Nanobody variants against a Lachnospiraceae DUF3578 domain-containing protein

The target is a DUF3578 domain-containing protein from Lachnospiraceae.

Target sequence: MNTEDMLKELASLLNSFLIHPKFLEELRTLLKTDLKGKESIFFKILTTQLSNIKNFGSKIYTIDSNEILQGADGHYYSIHLQKSQFNVRLIVYINDENIPYFLCAFNERSGKNRTNYSTYTTVMKERINYFLGDDNYE

Starting nanobody sequence: EVQLVESGGGLVQPGGSLRLSCAASGFIFRLYQMSWVRQAPGKGLEWIGRINVIGRTKYNPSLKSLVTISRDNSKNTLYLQMNSLRAEDTATYYCARVSPDGTDLLYWGQGTTVTVSS

Predicted complex (target, then binder):
Amino acid sequence: MNTEDMLKELASLLNSFLIHPKFLEELRTLLKTDLKGKESIFFKILTTQLSNIKNFGSKIYTIDSNEILQGADGHYYSIHLQKSQFNVRLIVYINDENIPYFLCAFNERSGKNRTNYSTYTTVMKERINYFLGDDNYE
Amino acid sequence: EVQLVESGGGLVQPGGSLRLSCAASGFIFRLYQMSWVRQAPGKGLEWIGRINVIGRTKYNPSLKSLVTISRDNSKNTLYLQMNSLRAEDTATYYCARVSPDGTDLLYWGQGTTVTVSS
């Protein structure tokens, strides 16, 4: 399956979710680089974790190696899409109604270092404001 | 390619109401915050308001009582409802896609002209 067909299928799978446009750009970049030749396996894992998000909501951190992010307000999660040759992380905000907002995607390549999510703190808060910006003039 | 096409403009009498539409194509509409802007003859651009991706709106305080912005993601369409129109509401009305950082209106339609006159 070529990259264009995979992008169409990705858009279809994510159609019912709230995703930041920069998140989609990051996934497209990964498909063209780190995930080239690994798309079918990535897609299967993505589909499984999307189903887990629907089923578990804010309890998603109890499934697989998924994490609730420390140093945040308790609504941010790192969803792990792991295989021997890639370790993709999705930063997802899940509100009190278990609605997920997909903010960031990256491939964690450091096997020896723990993921430093503090470098994403500003970006993830900026991106959630794209959806929930509360400076409404009403 | 990004396309925004406004429609629904025309001649309307003072006190009347009008709903403008903006048909979007060439991008995934539901992912973007959208805005309405107008330009009266001989005047600068006036921001009307915006609607975010979950349907929350933000309005220019001077226009808030006169306008309502809505969207239908299943039809890729943005709407502007205007009520109690006056001659000063005569303008060309544009829809625009808001940049992902929320600061810029880089993609605009061609506009639709509303004339409020008896």
């Amino acid at each position: 399956m070529n990259t264009e067909d995979m992008l169409k299928e990705l858009a279809s799978l994510l159609n019912s979710f709230l995703i930041h446009p920069k998140f989609l750009e990051e996934l497209r970049t990964l498909l063209k680089t780190d995930l080239k030749g690994k798309e079918s396996i990535f897609f299967k894992i993505l589909t499984t974790q999307l189903s887990n998000i629907k089923n578990f909501g804010s309890k998603i951190y109890t499934i697989d190696s998924n994490e609730i992010l420390q140093g945040a307000d308790g609504h941010y999660y790192s969803i792990h899409l792991q295989k021997s040759q890639f370790n993709v992380r999705l930063i997802v905000y899940i509100n009190d109604e278990n609605i997920p907002y997909f903010l960031c995607a990256f491939n964690e390549r450091s096997g020896k270092n723990r993921t430093n999510y503090s470098t994403y703190t500003t970006v993830m808060k900026e991106r959630i404001n794209y959806f929930l910006g509360d400076d409404n003039y009403e | 390619e990004v396309q925004l096409v406004e429609s629904g403009g025309g001649l309307v009498q003072p006190g009347g109401s009008l709903r403008l539409s903006c048909a979007a194509s060439g991008f995934i509409f539901r992912l973007y915050q959208m805005s309405w802007v107008r330009q009266a003859p001989g005047k600068g651009l006036e921001w009307i308001g915006r609607i975010n991706v979950i349907g929350r709106t933000k309005y220019n305080p001077s226009l808030k009582s006169l306008v309502t912005i809505s969207r239908d993601n299943s039809k890729n369409t943005l709407y502007l409802q205007m009520n109690s129109l006056r001659a000063e509401d005569t303008a060309t009305y544009y829809c625009a896609r808001v940049s992902p950082d929320g600061t810029d209106l880089l993609y605009w339609g061609q506009g639709t002209t509303v004339t409020v006159s008896s």

All structures and outcomes described here are computed predictions that have not been checked by experiment.

The predicted binding call for V53P, made in the starting nanobody, is a large gain. V53 lies in the binder's CDR2 and rests against the target's aromatic pair Y130 and F131, and proline keeps both partners. The contacts alone therefore do not explain the gain. Proline restricts the backbone while still offering a nonpolar surface, so it may hold the loop in a shape that suits these rings. This mutant becomes the working design.

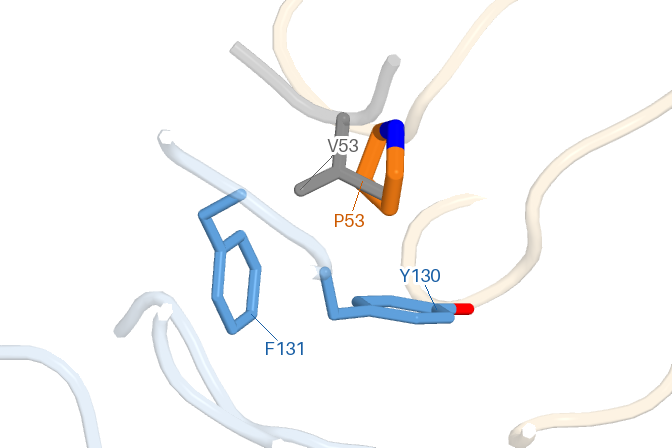
V53P beside target Y130 and F131, with the old side chain in gray, the new one in orange and the target's residues in blue. These views use one predicted model apiece and draw its polar contacts as dashes; the discussion ignores those that don't recur across predictions.

When R30Y is introduced into the working design, predicted binding is greatly weakened. R30, in CDR1, hydrogen bonds to the backbone of target L14, N15 and F17 and lies against N15, where a helix gives way to a loop. With tyrosine, the binder cannot be placed reliably on the target. Arginine's guanidinium group is well suited to the free carbonyls at a helix end, and a tyrosine hydroxyl probably cannot stand in for it. R30 stays.

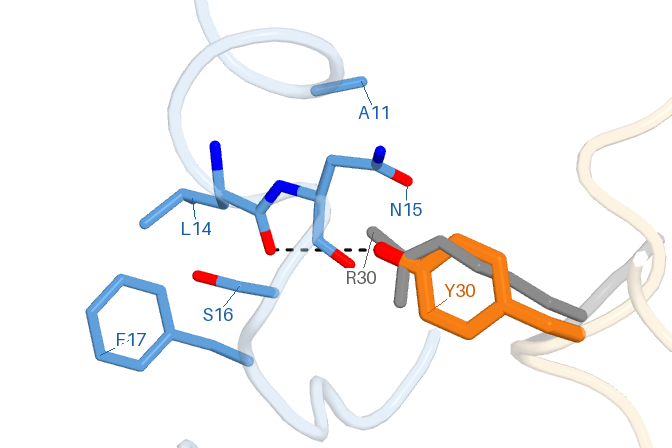
R30Y with target A11, L14, N15, S16 and F17.

When L31F+Q33P+P53V is applied, binding to the target should weaken sharply. In the working design, CDR1 residue L31 touches target I19, Q33 lies against target Y130, and both hydrogen bond to Y130 through their backbones. The mutant has no dependable modelled position. It undoes the favorable proline at 53, and a proline at 33 removes a backbone NH, but the loss cannot be divided among the replacements. None is kept.

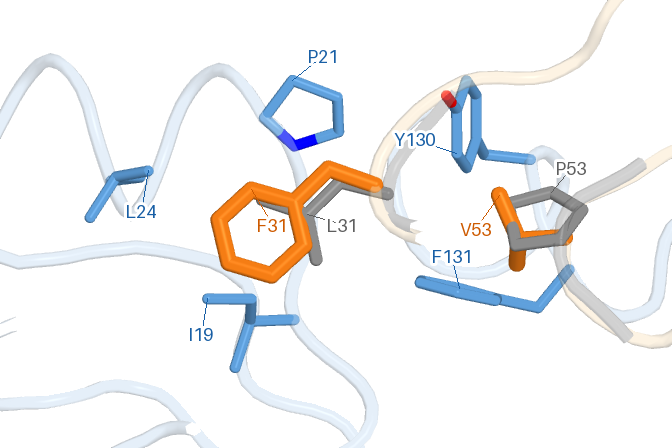
L31F and P53V, laid onto the earlier design's pose, with target I19, P21, L24, Y130 and F131.

R30N+L31Y+K58H on the binder sends predicted binding far below that of the working design. The replacements affect R30's bonds to the target backbone, L31's contact with target I19 and the contact of CDR2 residue K58 with target E138. The modelled complex is too uncertain to show what the new side chains do. Losing the arginine is a plausible cause, though it is not isolated here, and the set is dropped.

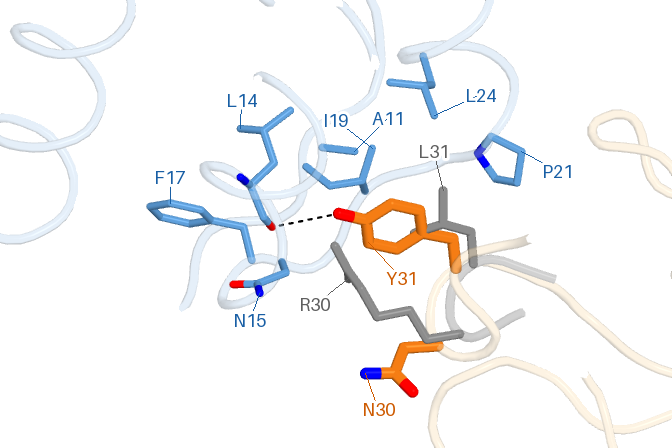
R30N and L31Y among target L14, N15, F17, I19, P21 and L24.

The L31F mutant, modelled in complex with the target, is seemingly a weaker binder than the working design. Phenylalanine keeps leucine's contact with target I19 and the backbone hydrogen bond to target Y130, and it also reaches target L24. Touching more of the target does not help here, perhaps because a rigid ring fits this nonpolar patch less comfortably than an aliphatic chain. The working design keeps L31.

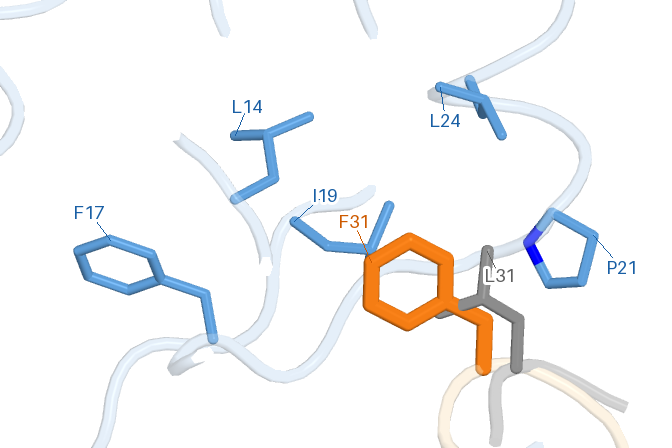
L31F with target L14, F17, I19, P21 and L24.

The computed binding call for R30K is a large loss. Lysine preserves the positive charge and hydrogen bonds to both the backbone and the side chain of target N15, but the bonds to the backbone of target L14 and F17 disappear. Charge alone appears insufficient, and arginine's broad, flat head probably spans the site in a way that lysine's amine cannot. The replacement is discarded.

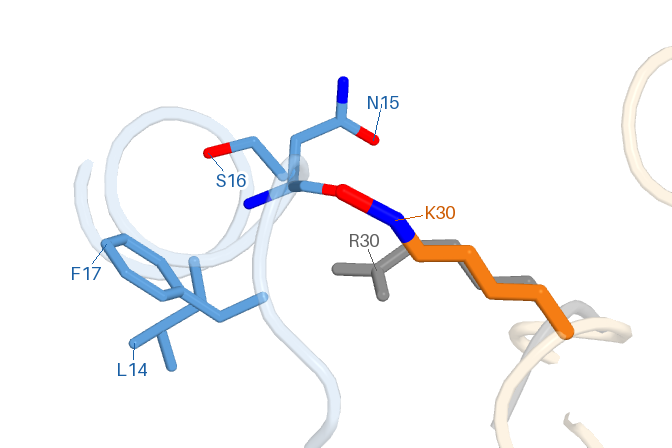
R30K next to target L14, N15, S16 and F17.

When R56N is introduced into the working design, binding is predicted to weaken. R56, in CDR2, only grazes target F131 and L132, whereas asparagine hydrogen bonds to the F131 backbone. Elsewhere, binder K58 gains contact with target D134, and the backbone of binder P100 bonds to target H20. These additions do not account for a loss. One possibility is that a positive charge is useful near the target's acidic tail. R56 is retained.

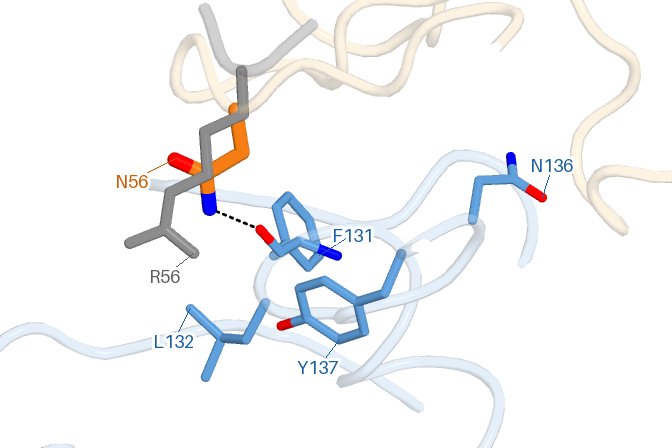
R56N with target F131, L132, N136 and Y137.

With R30E applied, the binder's hold on the target should weaken greatly. The arginine's bonds to target L14, N15 and F17 give way to a complex with no trustworthy arrangement. Glutamate's carboxylate cannot donate hydrogen bonds to backbone carbonyls, and its negative charge is probably unwelcome at this end of a helix. The working design is unchanged.

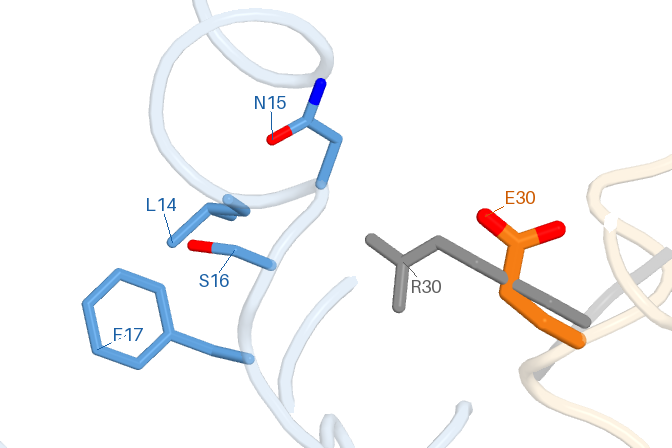
R30E beside target L14, N15, S16 and F17.

I28M+N52W+P100M on the binder takes expected binding far down from the working design. Beforehand, I28 in CDR1 only brushes target A11, L24 and R28, N52 in CDR2 hydrogen bonds to the target F131 backbone, and P100 in CDR3 sits against target P21 and K22. Afterward, the binder's placement is uncertain. Tryptophan may be too large for position 52, or methionine may loosen CDR3, but neither is tested alone. All three are left behind.

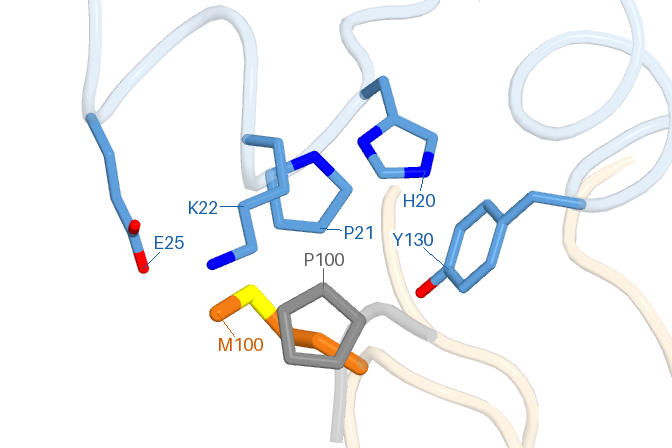
P100M with target H20, P21, K22, E25 and Y130.

Modelled with the target, the N52T mutant appears to be a stronger binder. Threonine keeps the hydrogen bond to the backbone of target F131 and also presses against that residue, plausibly because it carries a methyl group beside its hydroxyl. Binder Q33 gains a bond to the target Y130 backbone and the backbone of binder P100 gains one to target H20, while binder L31 loses its backbone bond to Y130. N52T joins V53P in the working design.

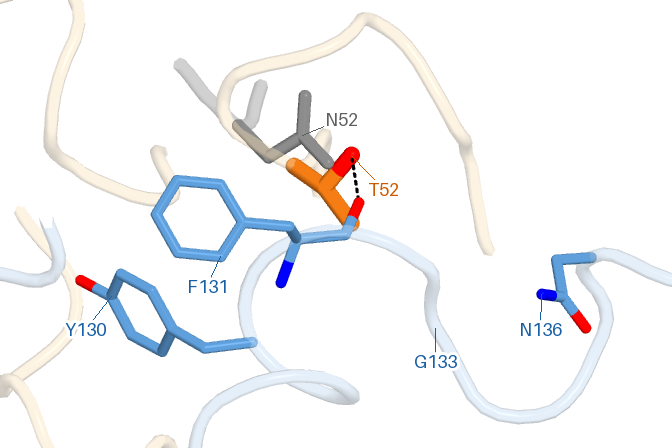
N52T with target Y130, F131, G133 and N136.

The predicted binding call for Q33I is a gain. Isoleucine gives up glutamine's side-chain hydrogen bond to the backbone of target Y130, but it still lies against Y130 and bonds to it through its own backbone. The backbone bond from binder L31 to Y130 also returns. A nonpolar side chain seems to serve better beside this ring than a flexible polar one. Q33I is carried forward.

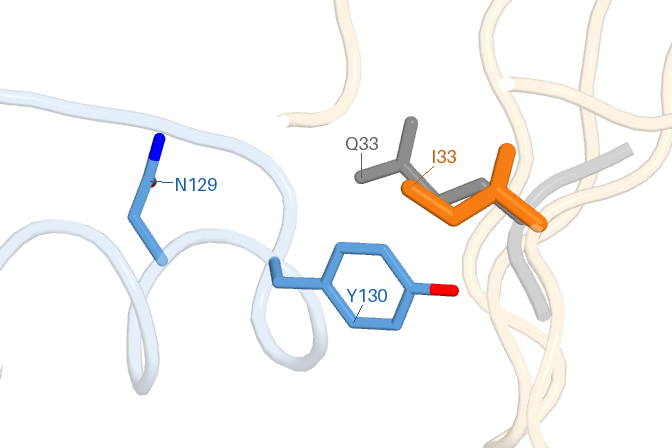
Q33I beside target N129 and Y130.

When P53Y is introduced into the working design, modelled binding is severely weakened. Proline sits against target Y130 and F131, while the tyrosine mutant finds no convincing position on the target. Since proline also outperforms valine, the likely reading is that this site favors a compact residue with a constrained backbone, and tyrosine offers neither feature. P53 stays.

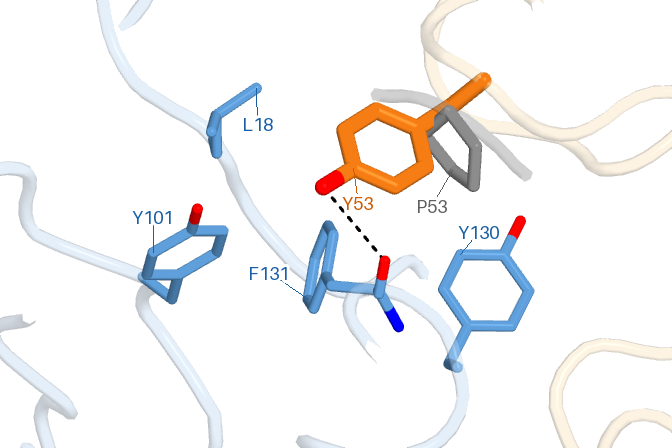
P53Y among target L18, Y101, Y130 and F131.

When R30Y is applied again, now alongside T52 and I33, binding should weaken. This time the complex is defined well enough to read. Tyrosine lies against target N15 and hydrogen bonds to its backbone, but it lacks arginine's bonds to target L14 and F17. Lysine loses those same partners, which supports the idea that engaging N15 alone is not enough. R30 is kept.

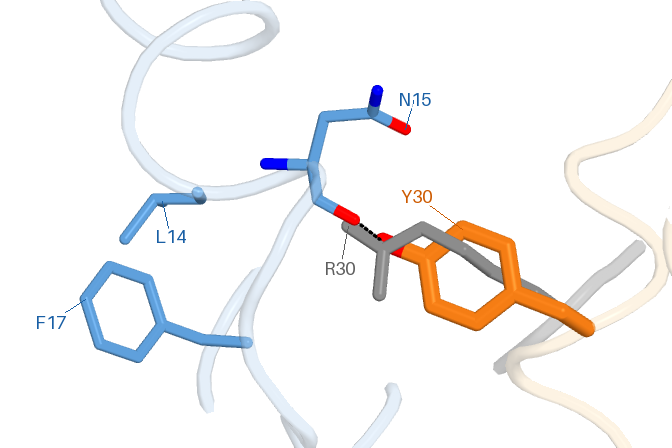
R30Y with target L14, N15 and F17.

I33V on the binder brings predicted binding down relative to the working design. Valine makes the same kinds of contact with target Y130 as isoleucine, through both backbone and side chain, so no lost partner explains the result. Being a carbon smaller, it may simply cover less of the ring. I33 remains.

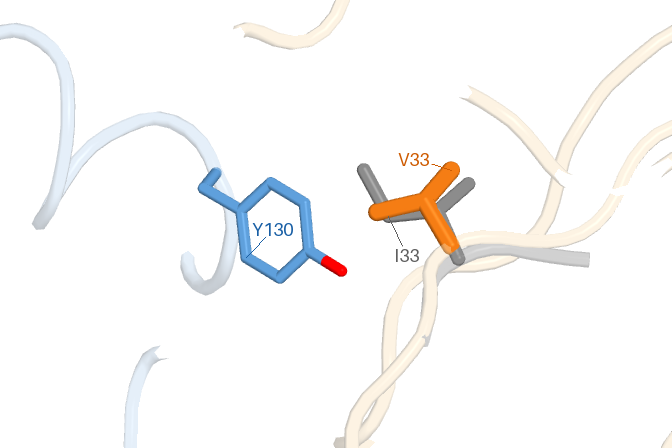
I33V against target Y130.

The L31I+R56I+P100I mutant, modelled on the target, seems to bind about as well as the working design. I31 retains leucine's contacts with target I19 and Y130 and adds target P21. I56 still touches target L132 but loses the hydrogen bond that R56 now makes to its backbone. I100 keeps target P21 while losing proline's contact with K22 and backbone bond to H20. Gains and losses may cancel, or each may be small. The set is not adopted.

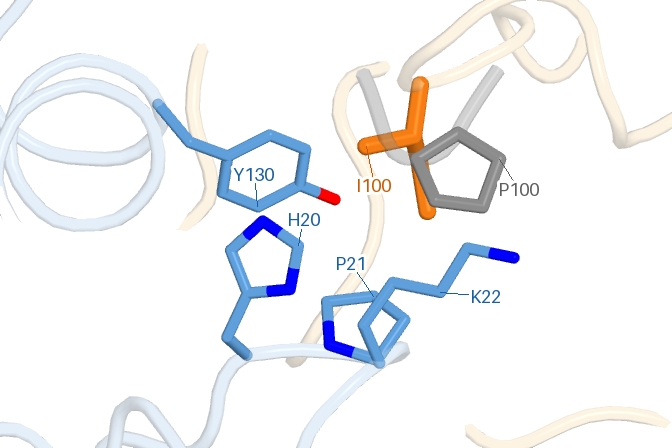
P100I with target H20, P21, K22 and Y130.

The computed binding call for L31I+S99D+L106D is a gain. I31 again adds target P21 to the contacts with I19 and Y130. In CDR3, position 99 only skims target Y130 as either serine or aspartate, and position 106 makes no lasting contact before or after. The extra packing at 31 is the visible change, but the aspartates could act through loop shape or overall charge, so the credit belongs to the set. All three enter the working design.

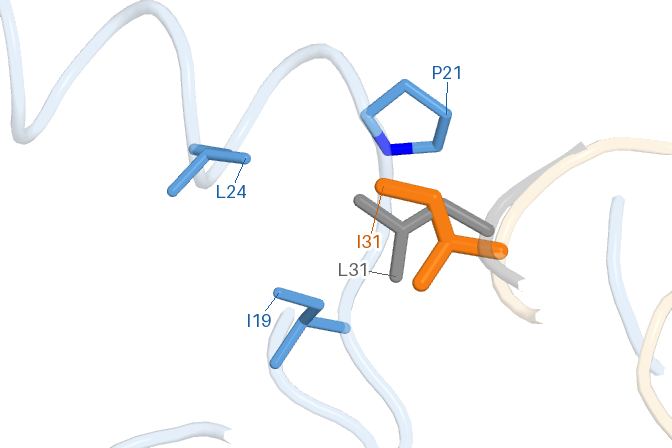
L31I with target I19, P21 and L24.

When R30T is introduced into the working design, binding is expected to weaken. Threonine makes no persistent contact with the target and is probably too short to reach the backbone of L14, N15 and F17 that arginine engages. The contacts do not explain why this costs less than R30K, although the two are made in different working designs. R30 is retained.

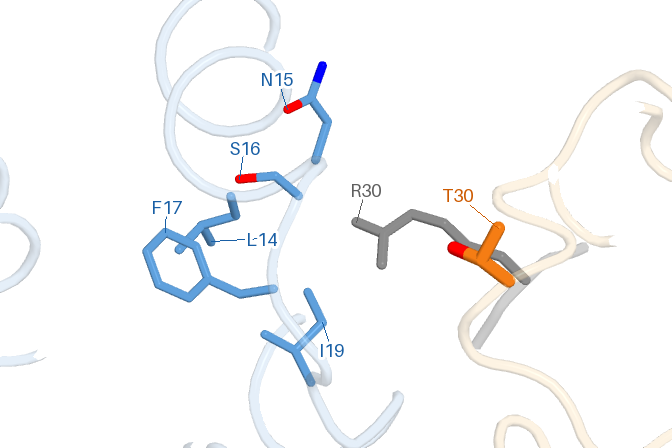
R30T with target L14, N15, S16, F17 and I19.

The best design overall is V53P+N52T+Q33I+L31I+S99D+L106D. It is predicted to bind far better than the starting nanobody, and its interface is modelled with confidence.

Final sequence: EVQLVESGGGLVQPGGSLRLSCAASGFIFRIYIMSWVRQAPGKGLEWIGRITPIGRTKYNPSLKSLVTISRDNSKNTLYLQMNSLRAEDTATYYCARVDPDGTDLDYWGQGTTVTVSS

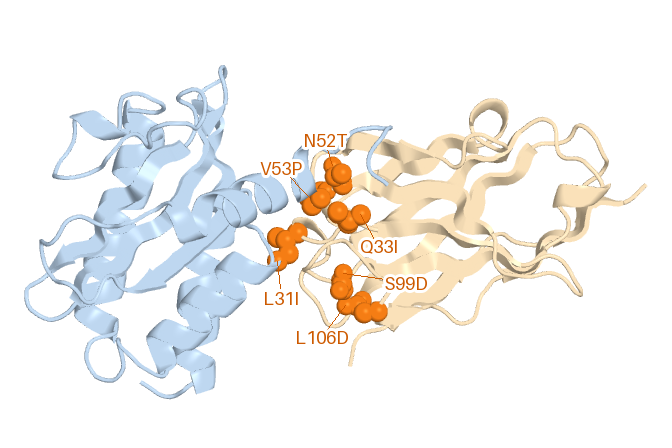
The whole final complex, with the target in pale blue, the binder in pale orange and the side chains that differ from the start as orange spheres.

The predictions favor a binder that engages both the target's L14 to K22 stretch and its aromatic pair Y130 and F131. The clearest preference is for arginine at binder position 30, bonding to the backbone of target L14, N15 and F17. Around the aromatic pair, they favor isoleucine at binder position 33, threonine at 52 and proline at 53. Position 31 suits an aliphatic side chain against target I19, with isoleucine also reaching P21, although its gain is seen only together with aspartates at 99 and 106.

Around this core, the modelled interface places binder R56 on target L132 and binder K58 on target E138, with arginine preferred to asparagine at 56. Binder Y32 and P100 rest on target P21, binder I54 meets target L18, Y101 and F131, and binder D101 forms a salt bridge with target K22, though none of these four is tested alone. The predictions argue against replacing R30, even with lysine, against aromatic rings at 31 or 53, and against trimming I33 to valine. Added contacts do not by themselves mean better predicted binding, as L31F and R56N show.